# Shaping a minibinder against a DUF1877 protein

A tryptophan on a β-strand marks this site on the DUF1877 domain-containing protein from Planctomycetota. Beside it lies a loop rich in acidic residues, and nearby helices contribute a proline and several leucines. All structures and outcomes described here were predicted by a model, and none was measured.

Target: MGILSDFFIADPTRAPNYAGGDAFDAADQCQLKSITPLQAAQFLAVLRGREYDVDLLGEFQLITPEDAEEWTTTVPQDMLEGLARIGDVEITDIAAQFAQATAEELGWSPDDFAPIVADLSTLARRAAETGKEMYLWNSL

Starting binder: MRRFLRRILRIFRKVLDYADGNRNAARLIRAILDRIKKALLREAEEEARHDPEDEDEDDDPDDIFDRRR

The 69-residue binder began with helix 1 against the target's Ile3, Leu38, Val54 and Glu105, and helix 2 running from the target's Leu57 past Pro37 and Trp71 to Glu69. Each mutant was made from, and compared with, the best design so far, called the parent.

## Helix 2 and the acidic loop

The first mutant, combining Phe12Met, Asn22Asp and Ala25Ser, was a poorer predicted binder and could not be placed reliably on the target. In the parent, Phe12 rested on the target's Thr36 and Leu38, Asn22 hydrogen-bonded to its Asp55, and Ala25 touched its Leu57. An aspartate facing Asp55 may have been repelled, though any of the substitutions could have contributed.

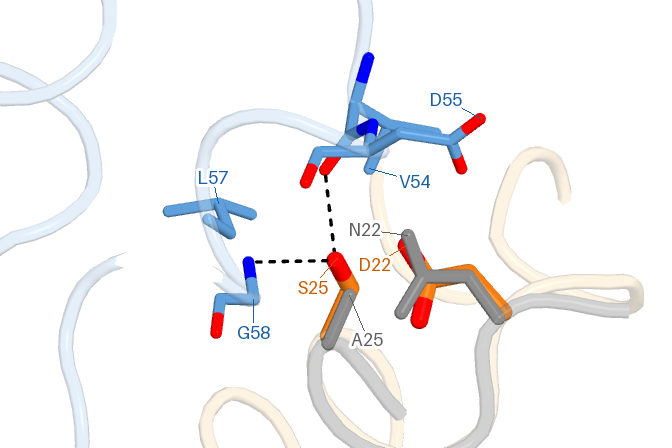
Ala25Ser and Asn22Asp near target Asp55 and Leu57, with old side chains gray, new ones orange and target residues blue. Only one of the repeated predictions is pictured each time, with dashes for its possible hydrogen bonds; the text counts only contacts that most of the models share.

Asn24Ser with Arg35Lys left predicted binding essentially unchanged. Ser24 kept the contact with the target's Gly58. Lys35, like the arginine, lay against the target's Trp71, but its hydrogen bonds went to the backbone of Pro65, Glu66 and Ala68 instead of Asp67 and Glu70. Either positive side chain apparently suited this loop.

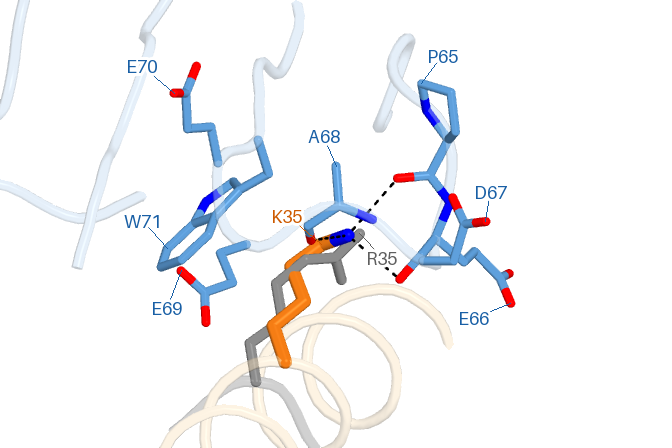
Arg35Lys beside target residues Pro65 to Trp71.

Arg35Lys, Lys38Arg and Arg68Val together were favored by the calculation, and this mutant became the parent. Lys35 again bonded to the loop's backbone, while Val68 only grazed the target. Whereas Lys38 had lacked a steady partner, Arg38 hydrogen-bonded to the backbone of the target's Glu66 and touched Asp67. That added grip is a plausible but unisolated cause.

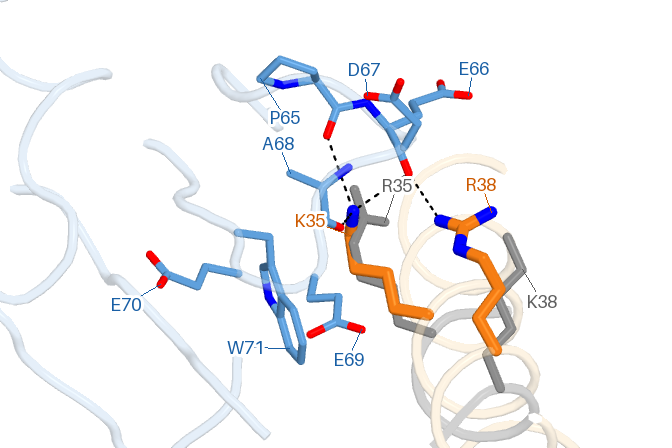
Arg35Lys and Lys38Arg along the target segment from Pro65 to Trp71.

## Around Pro37 and Trp71

With Arg7Pro and Ile32Phe, the design was less likely to bind, by the model, and its placement was uncertain. Ile32 had nestled against the target's Pro37 and Trp71, where a phenyl ring may fit badly. Arg7 had only brushed the target's Glu105, but proline could have disrupted helix 1 itself.

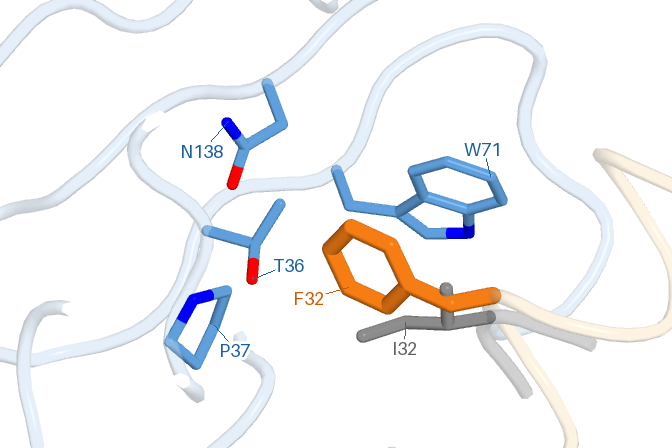
Ile32Phe with target Thr36, Pro37, Trp71 and Asn138.

Predicted binding was sharply reduced by Asn24Gln and Ile32Gly, and no dependable complex emerged. Asn24 had touched the target's Gly58. Glycine at 32 removed the side chain that covered the target's Pro37 and Trp71, and it also tends to destabilize helices, making it the likelier culprit.

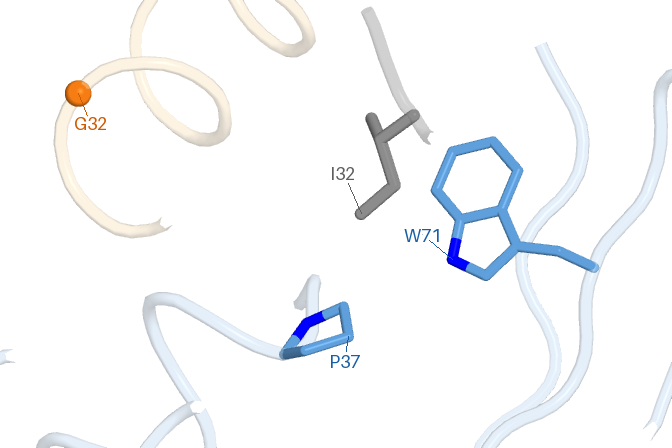
Ile32Gly, laid onto the parent's pose, by target Pro37 and Trp71.

A mutant carrying Ala25Lys, Ile32Val and Arg67Asp was far inferior by the score and had no trustworthy binding geometry. Lysine brought bulk and charge to a position facing the target's Leu57, and valine shortened the side chain facing Pro37 and Trp71. Aspartate replaced an arginine that had formed a salt bridge with the target's Asp112. These possible costs could not be separated.

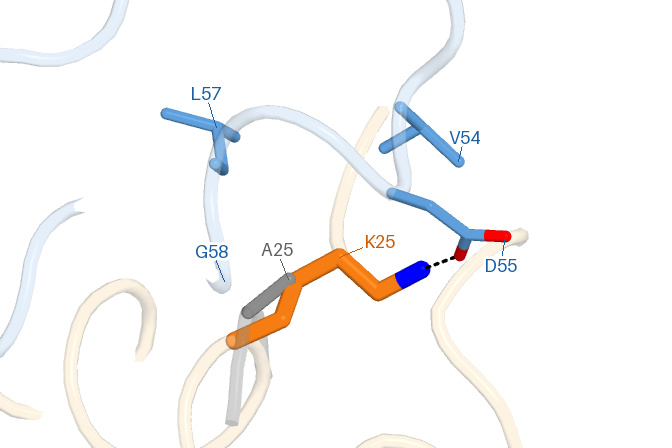
Ala25Lys among target Val54, Asp55, Leu57 and Gly58.

## Helix 3 and the middle of helix 2

Arg67Ile alone made little difference to predicted binding. Ile67 kept the backbone hydrogen bond to the target's Lys33 and the contacts with Trp108 and Asp112, losing the salt bridge but reaching Ile116. Nonpolar packing may have compensated for the lost charge pair.

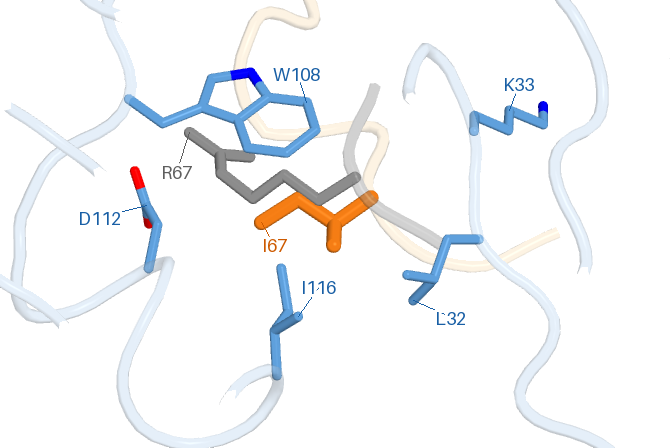
Arg67Ile near target Lys33, Trp108, Asp112 and Ile116.

The calculation strongly disfavored Arg27Glu, Ala31Ile and Lys35Arg, and left the binder's position unresolved. Arg27 had formed a salt bridge with the target's Glu66, so glutamate probably turned attraction into repulsion. Isoleucine may also have crowded the target's Leu62, which Ala31 had skimmed. Arginine at 35 had already been accommodated in the starting design.

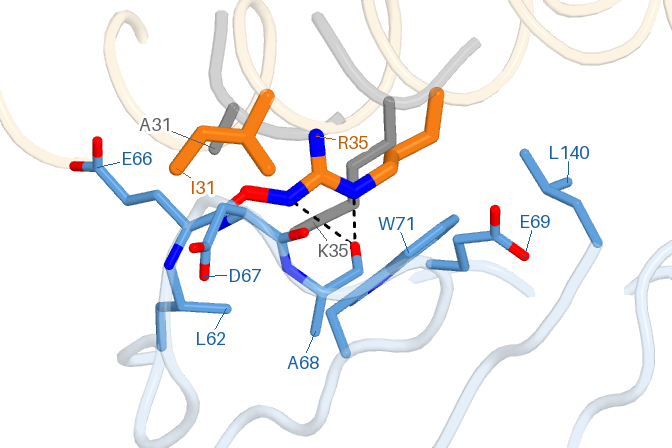
Lys35Arg and Ala31Ile with target Leu62, Glu66 and Trp71.

## Along helix 1 and the neighboring helix 2

Val15Gln gave a much better predicted binder, which became the parent. Valine had touched the target's Leu38; glutamine kept that contact and extended to Tyr52, packing against it and forming a hydrogen bond. The binder's Arg7 also gained a hydrogen bond to the backbone of target Glu105, and its Tyr18 met target Val54. This single substitution earned the credit, probably because its length and polar tip suited a patch offering both leucine and tyrosine.

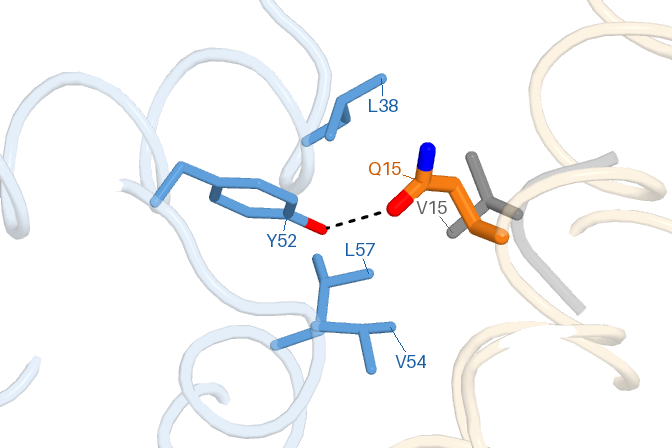
Val15Gln with target Leu38, Tyr52, Val54 and Leu57.

Ile8Met and Ala39Lys improved predicted binding, and both were carried forward. Ile8 had touched the target's Ile3, whereas Met8 lay against Glu105, and the binder's Leu5 took up the Ile3 contact. Lys39 rested on the target's terminal Leu140, which alanine had scarcely reached. Longer, flexible side chains may have filled gaps at either position.

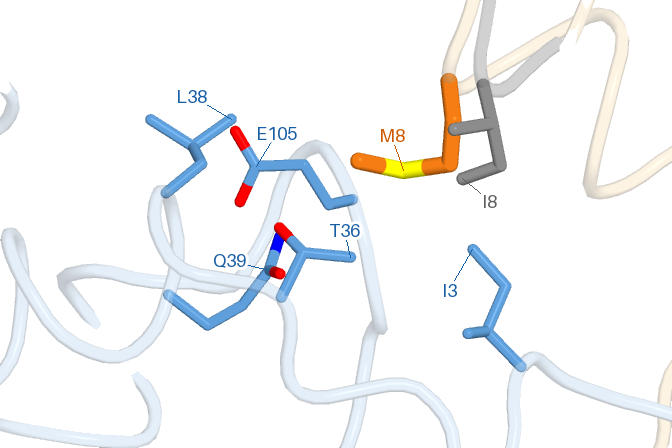
Ile8Met among target Ile3, Leu38 and Glu105.

By the model, the Tyr18Val and Ile29Val mutant was about as likely to bind as its parent. Val18 still met the target's Val54, suggesting that an aromatic ring was unnecessary. Val29 all but lost isoleucine's contact with the target's Leu57, at no evident net cost.

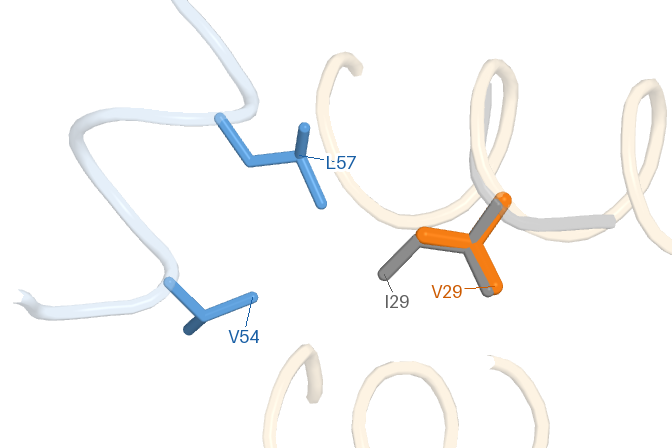
Ile29Val near target Val54 and Leu57.

Arg7Lys, Ala19Trp and Arg42His produced a far poorer predicted binder. Lys7 still touched the target's Glu105 but lacked arginine's hydrogen bond to its backbone, and His42 lost the salt bridge to the target's Glu69. Trp19 made fuller contact with the target's Val54 than alanine had, yet this evidently did not offset the costs, which may have included its own bulk.

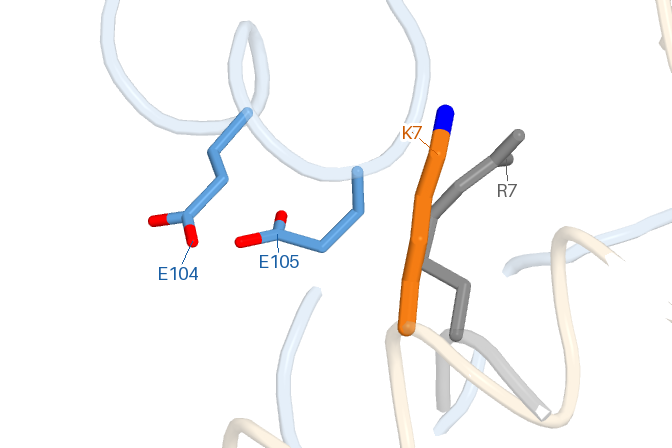
Arg7Lys beside target Glu104 and Glu105.

## Nonpolar contacts on helix 2

The pair Ile32Ala and Phe65Met was inferior by the score. Ala32 no longer reached the target's Pro37 and Trp71, while neither residue at 65 made steady contact. The lost packing at 32 was therefore the more plausible explanation.

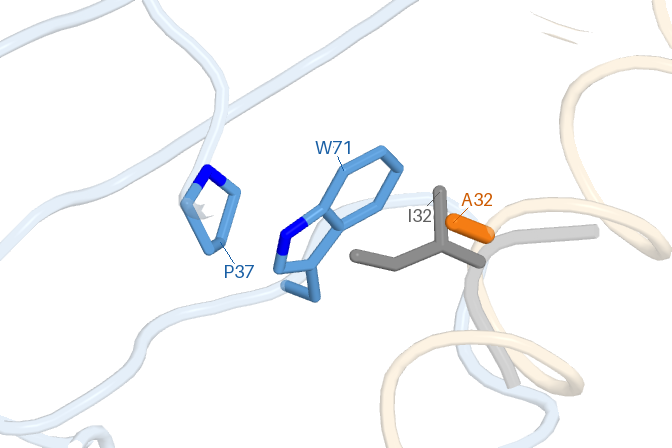
Ile32Ala opposite target Pro37 and Trp71.

Ala31Val, Ile36Leu and Asp66Asn made the design more likely to bind, by the model, and formed the next parent. Val31 settled against the target's Leu62 and Glu66, and Leu36 against its Leu140, firming up two marginal contacts. Asn66 had no steady partner, where aspartate had grazed the target's Lys33. Closer packing along helix 2 probably helped, although no substitution was tested alone.

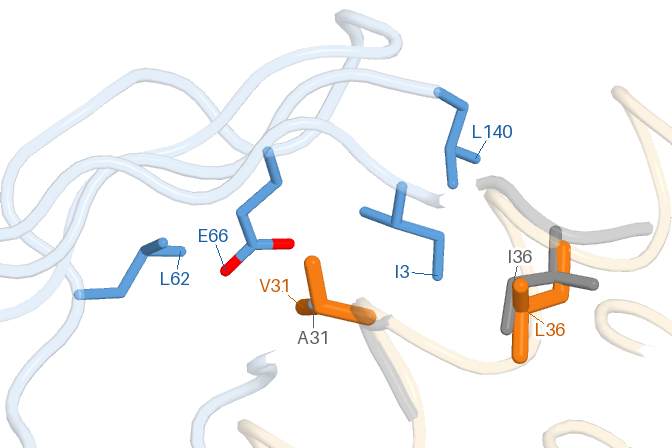
Ala31Val and Ile36Leu with target Ile3, Leu62, Glu66 and Leu140.

## The edges near Glu104 and Trp108

Predicted binding held roughly level with Ile11Ser, Phe65Tyr and Arg69Leu. Isoleucine had covered the target's Glu104 and Glu105; serine kept only Glu105 but hydrogen-bonded to it, perhaps an even trade. Tyr65 lost a contact that Phe65 made with the target's Trp108 in this parent, and position 69 remained unengaged.

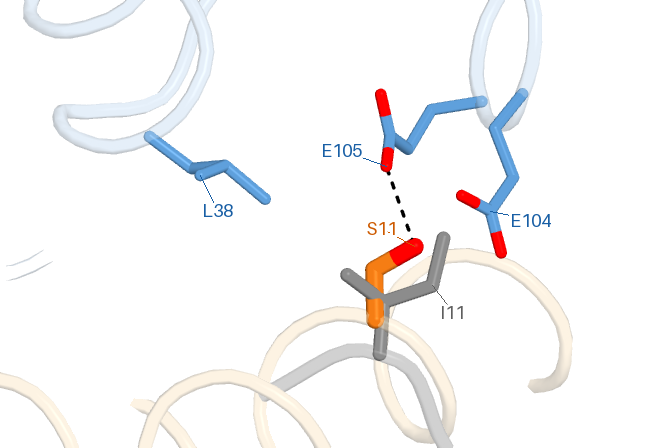
Ile11Ser near target Leu38, Glu104 and Glu105.

The calculation showed no clear preference for Lys14Arg, Tyr18Lys and Asp62Lys. Arg14 formed a new salt bridge with the target's Glu104, Lys18 kept the contact with its Val54, and Lys62 came within light reach of its Gly107 and Trp108. The binder's Phe4 and Arg7 lost some packing, which may have canceled any gain.

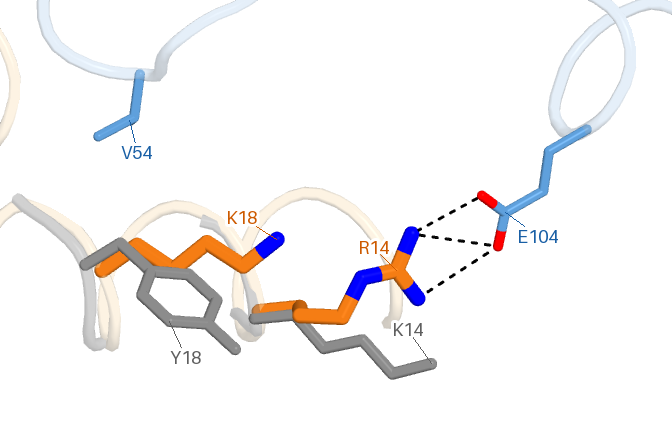
Tyr18Lys and Lys14Arg with target Val54 and Glu104.

Arg67Ile, made in this newer parent, was neither superior nor inferior by the score. Here arginine had only skirted the target's Lys33, while isoleucine formed a backbone hydrogen bond with it and touched Trp108, Asp112 and Ile116. The contacts do not explain why this brought no benefit.

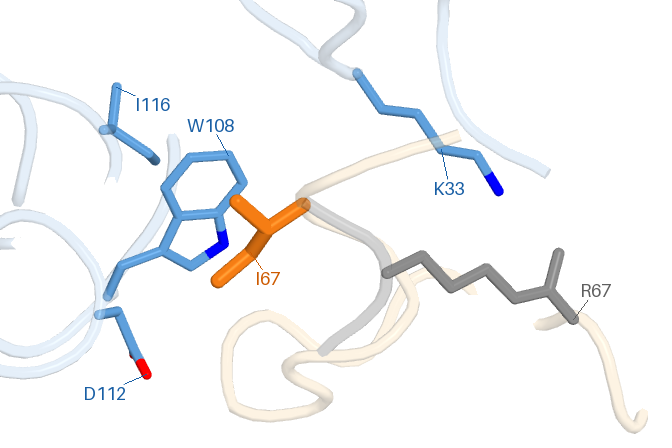
Arg67Ile by target Lys33, Trp108, Asp112 and Ile116, with the parent laid onto the new pose.

## Near Leu57, Leu38 and Leu140

Ala25Leu with Lys39Ala reduced predicted binding. Leu25 spread from the target's Leu57 onto Val54 and Gly58, but the binder's Asn22 lost its hydrogen bond to target Asp55, and Ala19 and Asn24 lost contacts too. Leucine may have wedged this region apart. Ala39 still touched the target's Leu140, though the reversion could also have mattered.

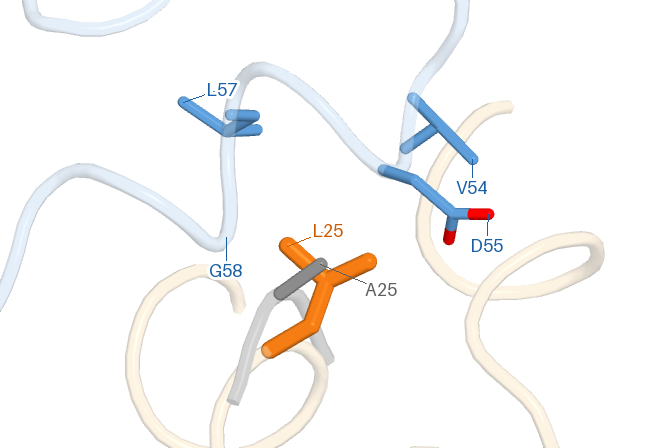
Ala25Leu among target Val54, Asp55, Leu57 and Gly58.

Phe12Asn, Lys39Arg and Val68His were heavily disfavored by the calculation. Asn12 hardly reached the target's Leu38, on which phenylalanine had rested. Arg39 preserved the contact with the target's Leu140, and His68, like valine, made only glancing contacts. Losing the nonpolar cover over Leu38 was the likeliest cause.

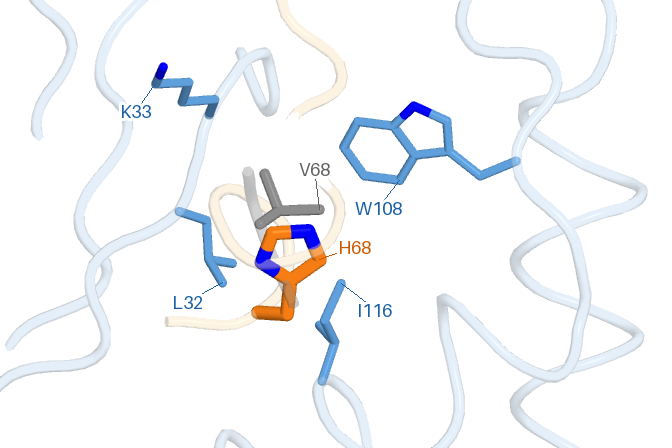
Val68His near target Leu32, Lys33, Trp108 and Ile116.

## What the site asks of a binder

The best design was the mutant that introduced Ala31Val, Ile36Leu and Asp66Asn, having inherited Ile8Met, Val15Gln, Arg35Lys, Lys38Arg, Ala39Lys and Arg68Val. It was a far better predicted binder than the start, with a confidently modelled interface.

Best design: MRRFLRRMLRIFRKQLDYADGNRNAARLIRVILDKLKRKLLREAEEEARHDPEDEDEDDDPDDIFNRVR

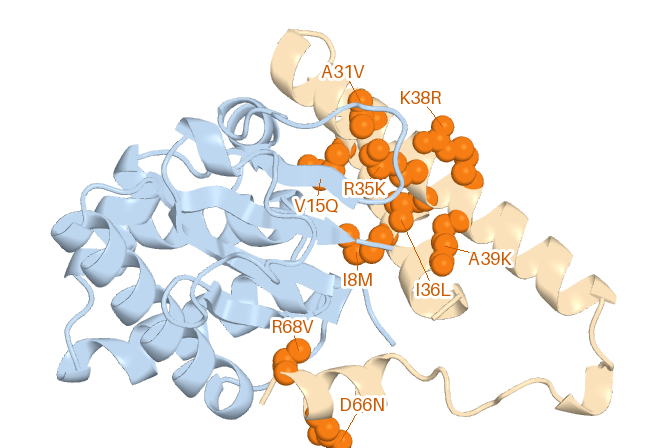
The whole complex, with the target pale blue, the binder pale orange and side chains that differ from the start as orange spheres.

The predictions favored a nonpolar center on the binder: Ile32 against the target's Pro37 and Trp71, Phe12 over Leu38, and a small Ala25 by Leu57. Every mutant that altered these positions fared worse, though always alongside other substitutions. Val31 and Leu36 appeared to extend this packing usefully to the target's Leu62 and Leu140.

Around that center, the model favored well-placed polar groups, most clearly the binder's Gln15 reaching the target's Tyr52. The binder's Asn22 paired with target Asp55 and its Arg7 with the Glu105 backbone, while positive side chains at 27, 35, 38 and 42 lined the target's acidic loop. Binder positions 11, 18 and 67 seemed more forgiving.

The predictions argued against acidic residues facing the target's Asp55 or Glu66, proline or glycine within the contacting helices, and resizing the binder's side chains at 12, 25 or 32. Extra contacts alone did not reliably improve predicted binding.